# Reading mutations in a minibinder against a calponin-homology domain

The target is a calponin-homology (CH) domain-containing protein from Neoptera.

Target sequence: MSASRRVDDLFEDLRDGHNLLSLLEVLSGEHLPREKGKMRFHMLQNAQMALDFLRYKKIKLVNIRAEDIVDGNPKLTLGLIWTIILHFQN

Starting binder: GPSLESPEAAKEFIKSIADAMIEAMKDPDLLKDAIEITAEYLENGGKFSEKARKLLKKLLKAHKKSGGKVPEEVYELAKKFLKALVDAQ

In silico complex, binder last:
């Protein structure tokens, strides 16, 4: 598997919000609900729930919206994951 | 998504995320962004394990010396730093 393929799969797998919510559940130890639908509306709701959880935890987020995750913005999505790892490491 | 009911499955999931992040840091622009986010974390009172803190200092020095590029030395330090963050969980 090429390195580029692995990175592309990461960004694609995060777009619907499920793996993002799973990451937060693993790192926080808390359960996060999610929408099971496959439409863009459901993807936006899942991404927004992840962002809202981070804000609830008082984690500063810079100019990222649910749309940025669903649309697969590489820079903003990677920055979000990095921010999550930093704040949940201890 | 993956089943996270077992400690082994959760660990494998986190490792898969970390592996992809490691590959992404080969991109000079993405590594620069990660370093900037890390600096912001420190400025806001963020903390690291001693191992992660030492690796970060080496990474920042090597990254500056490279002129913001990602030669093998910089990439290996970034990889070690991320692994230290994930292992601290």
């Amino acid at each position: 598997m090429s390195a580029s393929r692995r990175v592309d799969d990461l960004f694609e797998d995060l777009r619907d919000g499920h793996n993002l919510l799973s990451l937060l559940e693993v790192l926080s130890g808390e359960h996060l609900p999610r929408e099971k639908g496959k439409m863009r509306f459901h993807m936006l709701q899942n991404a927004q729930m992840a962002l809202d959880f981070l804000r609830y935890k008082k984690i500063k987020l810079v100019n990222i919206r649910a749309e940025d995750i669903v649309d697969g913005n590489p820079k903003l999505t990677l920055g979000l994951i990095w921010t999550i790892i930093l704040h949940f490491q201890n | 998504g993956p089943s996270l009911e077992s400690p082994e499955a959760a660990k494998e999931f986190i490792k898969s995320i970390a592996d992809a992040m490691i590959e992404a840091m080969k991109d000079p622009d993405l590594l620069k962004d990660a370093i900037e986010i890390t600096a912001e974390y420190l400025e806001n009172g963020g903390k690291f394990s001693e191992k992660a803190r030492k690796l970060l200092k080496k990474l920042l020095k090597a990254h500056k010396k490279s002129g913001g590029k990602v030669p093998e030395e910089v990439y290996e330090l970034a990889k070690k730093f991320l692994k230290a963050l994930v292992d601290a969980q």

All structures and binding outcomes here are computer predictions, not measurements.

## S49H+Q89L

Q: In the binder's loops, S49 grazes target Q89, while the binder's own Q89 rests against target F88 and Q89. May I ask whether S49H+Q89L is bad news for binding?

A: No, predicted binding improves, and this mutant becomes the best design so far. H49 remains peripheral, while L89 adds target L27 and I85 to the old contacts. Leucine plausibly suits this hydrophobic patch, though the paired mutations cannot be credited separately.

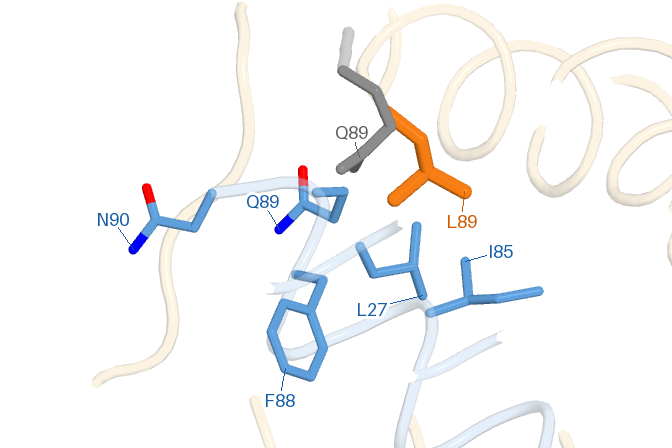
Binder Q89L, with the old side chain gray, the new one orange, and target L27, I85, F88, Q89 and N90 blue. Only one of the repeated predictions is pictured each time, with dashes for its possible hydrogen bonds; the discussion ignores those that don't recur across predictions.

## F13H

Q: Binder F13, in helix 1, lies against target N19, S22 and L23. How would F13H change engagement?

A: Modelled engagement is about the same, so F13 stays. Histidine retains only N19, but binder I14 picks up target L23, perhaps compensating.

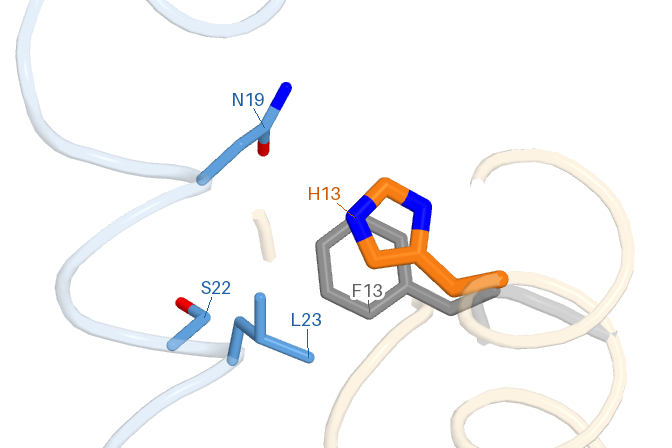
Binder F13H beside target N19, S22 and L23.

## E23F

Q: Binder E23, in helix 1, touches target V7. E23F: keep or toss?

A: Either, as predicted binding hardly moves; E23 stays. Phenylalanine meets target S4 and V7, while polar links to target K60 and Q89 disappear elsewhere, possibly cancelling any gain.

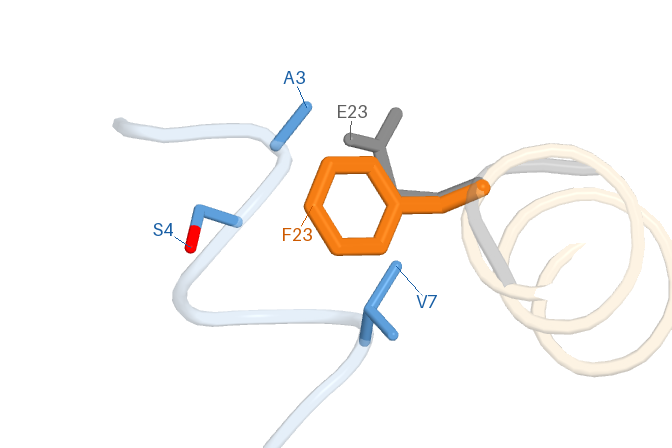
Binder E23F with target A3, S4 and V7.

## L4M

Q: Binder loop residue L4 only brushes target V26. Is L4M bad news for binding?

A: Neither good nor bad, by prediction, so L4 remains. Methionine reaches target N19, S22, L23 and V26, while binder F13 loses target S22. Extra contact here apparently adds little.

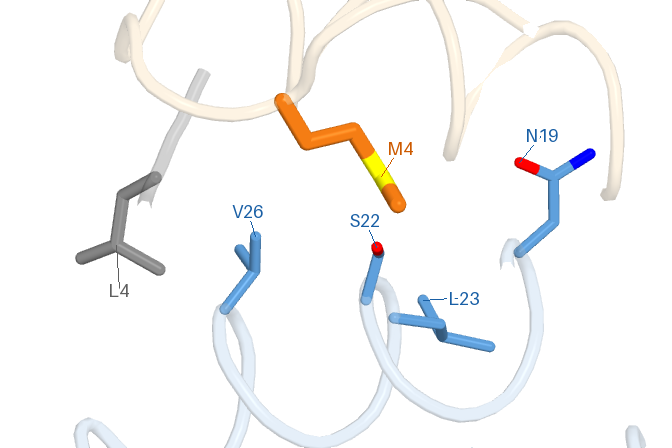
Binder L4M near target N19, S22, L23 and V26, with the old binder overlaid on the new pose.

## L89A

Q: The binder's terminal L89 nestles against target L27, I85, F88 and Q89. What would L89A do to engagement?

A: It weakens computed engagement, so L89 stays. Alanine just skims target L27 and is probably too short to cover the hydrophobic patch.

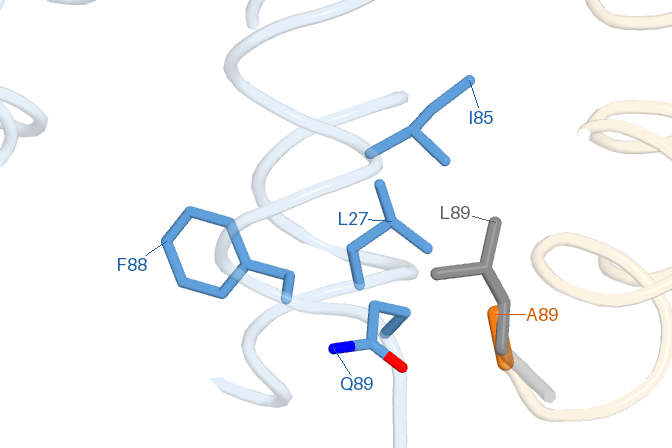
Binder L89A with target L27, I85, F88 and Q89.

## L4E

Q: Binder L4, in its loop, has only that glancing contact with target V26. Keep or toss L4E?

A: Either; predicted binding is essentially unaffected, and L4 is retained. Glutamate finds no stable partner. With methionine also neutral, this position seems to matter little.

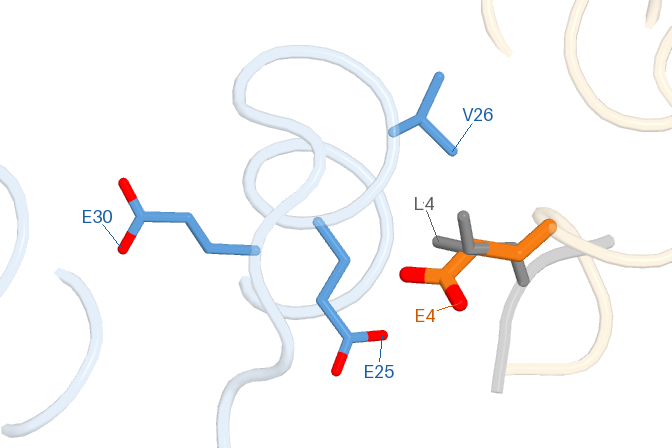
Binder L4E near target E25, V26 and E30.

## M21L

Q: Binder M21, in helix 1, sits among target L78, I81, W82 and I85. Would M21L be bad news?

A: No, the prediction is about level, and M21 stays. Leucine holds only L78 and I81, but its hydrophobic character may be enough for this nonpolar surface.

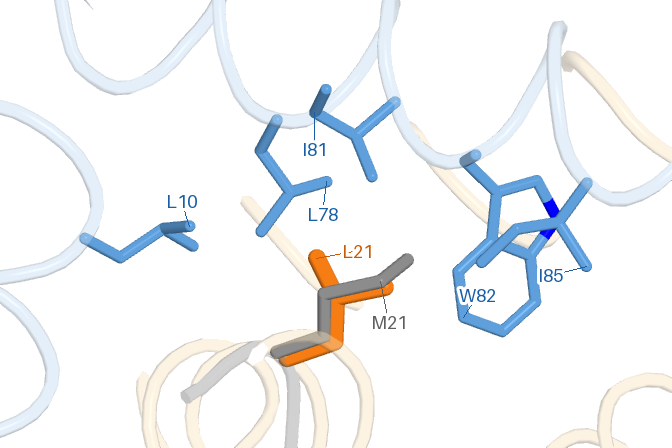
Binder M21L among target L10, L78, I81, W82 and I85.

## L85G

Q: Binder L85, in helix 4, presses against target I85 and Q89. How would L85G alter engagement?

A: Engagement is predicted to weaken, so L85 remains. Glycine scarcely reaches either residue. Removing the side chain probably costs packing, and glycine may also loosen the helix.

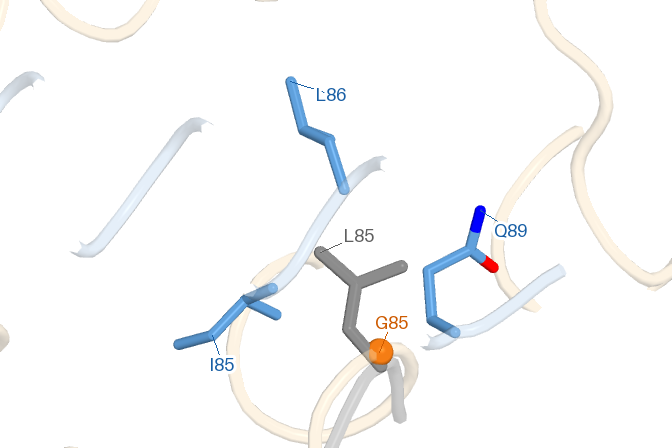
Binder L85G beside target I85, L86 and Q89.

## L82F

Q: Binder L82, in helix 4, contacts target W82 and I85. L82F: keep or toss, binding-wise?

A: Either, since modelled binding is much the same; L82 stays. Phenylalanine touches the same residues, suggesting that the ring fits but offers nothing extra.

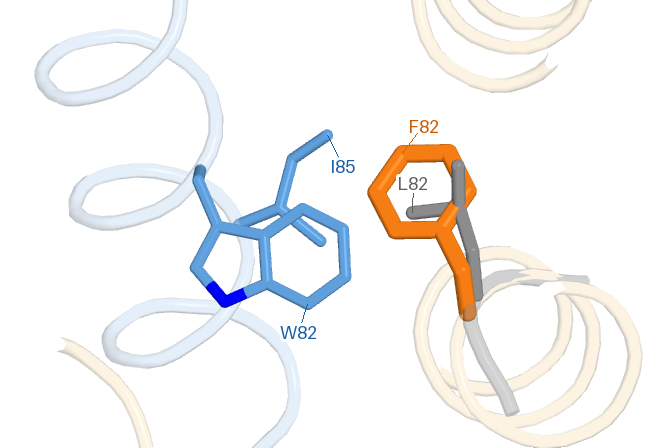
Binder L82F against target W82 and I85.

## M25T+L85F

Q: Binder M25, in helix 1, leans on target W82, and binder L85, in helix 4, on target I85 and Q89. Might I ask whether M25T+L85F is bad news?

A: Yes, predicted binding is far worse, and both mutations are dropped. T25 has no lasting contact, F85 adds target W82, and the binder shifts. Lost methionine packing, crowding by the ring, or both could be responsible.

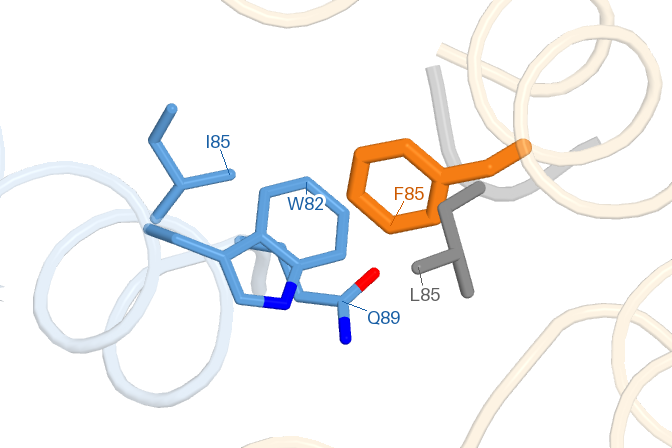
Binder L85F with target W82, I85 and Q89, the old binder superimposed on the new pose.

## A88E

Q: Binder A88, in helix 4, lightly touches target Q89. How would A88E change engagement?

A: It strengthens predicted engagement and joins the best design so far. Glutamate also only grazes target Q89, so the contacts do not explain the gain.

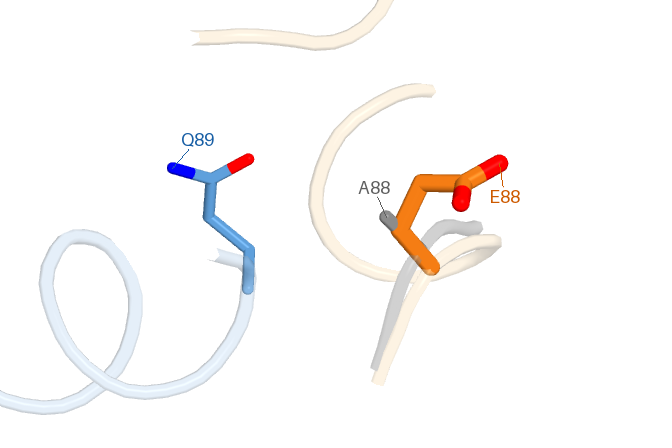
Binder A88E near target Q89.

## N44E

Q: Binder N44, in helix 2, has no consistent contact with the target. Keep or toss N44E?

A: Keep; computed binding improves, making this mutant the best design so far. E44 forms a salt bridge with target K60, and that pairing of opposite charges is the likely reason.

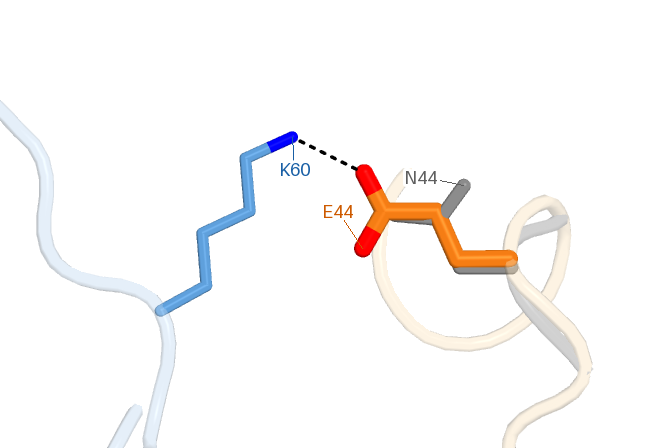
Binder N44E beside target K60.

## F48T+F81Q

Q: Binder loop residue F48 covers target L86 and Q89, while binder F81, in helix 4, meets target W82. Is F48T+F81Q bad news?

A: Yes, binding is expected to worsen, so both phenylalanines stay. T48 merely brushes target N90; Q81 touches target L86 and hydrogen-bonds to target W82 and Q89. The binder moves, and its Y41 and K47 lose their hydrogen bonds to the target. The new polar bonds apparently cannot repay these losses, though neither mutation can be blamed alone.

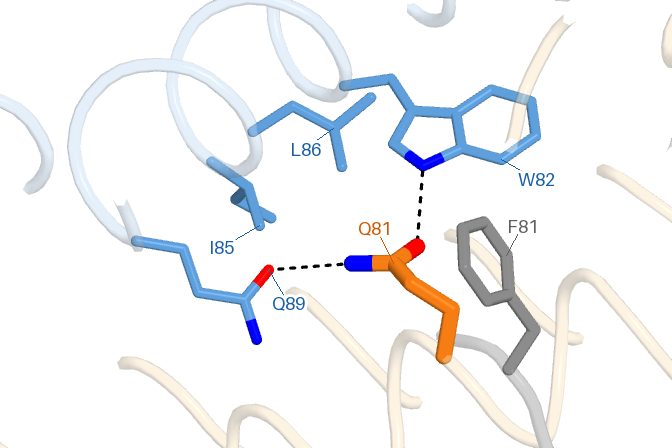
Binder F81Q with target W82, I85, L86 and Q89.

## M21R

Q: In helix 1, binder M21 now contacts target L10, L78, I81, W82 and I85. How would M21R affect engagement?

A: It greatly weakens modelled engagement, so M21 stays. Arginine retains only L78 and W82, and the binder repositions. Since leucine is tolerated, the likely problem is placing a charge in a hydrophobic site.

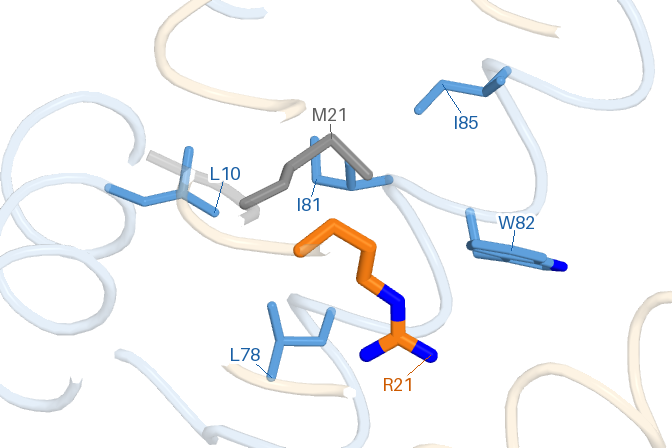
Binder M21R among target L10, L78, I81, W82 and I85.

## D33N

Q: Binder D33, in helix 2, rests on target K75. D33N: keep or toss?

A: Either; predicted binding holds about steady, and D33 remains. Asparagine makes the same contact, so the negative charge seems dispensable here.

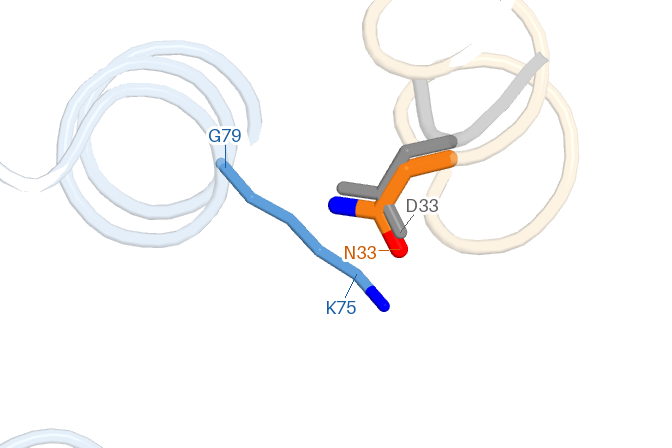
Binder D33N near target K75 and G79.

## F81H+L82F

Q: Binder F81 and L82, in helix 4, both lie against target W82. Would F81H+L82F be bad news?

A: Yes, predicted binding falls sharply, and the pair is discarded. H81 leaves W82 for target L86 and Q89, hydrogen-bonding to the latter, while F82 touches target W82 and I85. Binder L30 and Y41 also lose interactions. Because L82F alone is neutral in an earlier design, F81H is the likelier cause, although the mutations may interact.

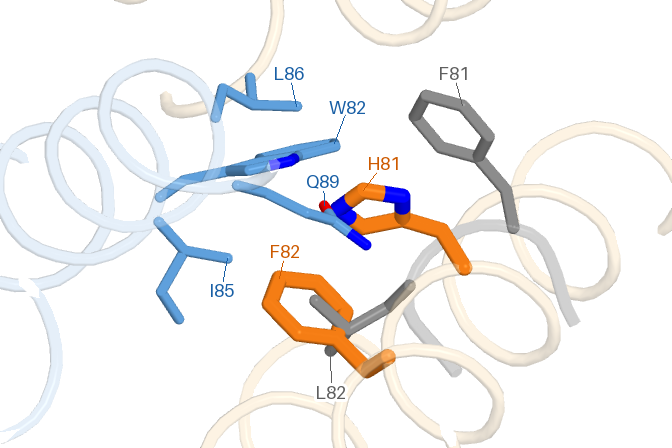
Binder F81H+L82F with target W82, I85, L86 and Q89.

## What the target wants from a binder

The best design overall carries S49H+Q89L, A88E and N44E, and its predicted binding is far better than that of the start.

Final binder: GPSLESPEAAKEFIKSIADAMIEAMKDPDLLKDAIEITAEYLEEGGKFHEKARKLLKKLLKAHKKSGGKVPEEVYELAKKFLKALVDEL

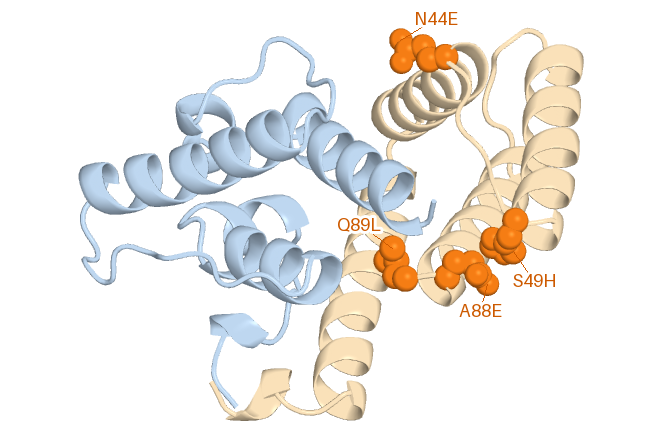
The final complex, with the target pale blue, the binder pale orange, and side chains that differ from the start as orange spheres.

The predictions favor hydrophobic cover around target L78, W82, I85 and L86. On the binder, that means methionine or leucine at 21 and leucine at 85, with another leucine at 89 reaching target L27 and F88. Binder M25, F48 and F81 also look worth preserving, though the evidence comes from paired mutations.

Around that core, the predictions favor binder glutamates at 44, opposite target K60, and at 88, for unclear reasons. The best design also retains hydrogen bonds from binder Y41 and K47 to target L86 and Q89, respectively. Binder positions 4, 13, 23, 33 and 82 tolerate the single mutations tried without benefiting from them.

For predicted binding, the changes to avoid are a charged residue like arginine at binder position 21, very small residues at 85 or 89, and probably polar replacements for the side chains that surround target W82.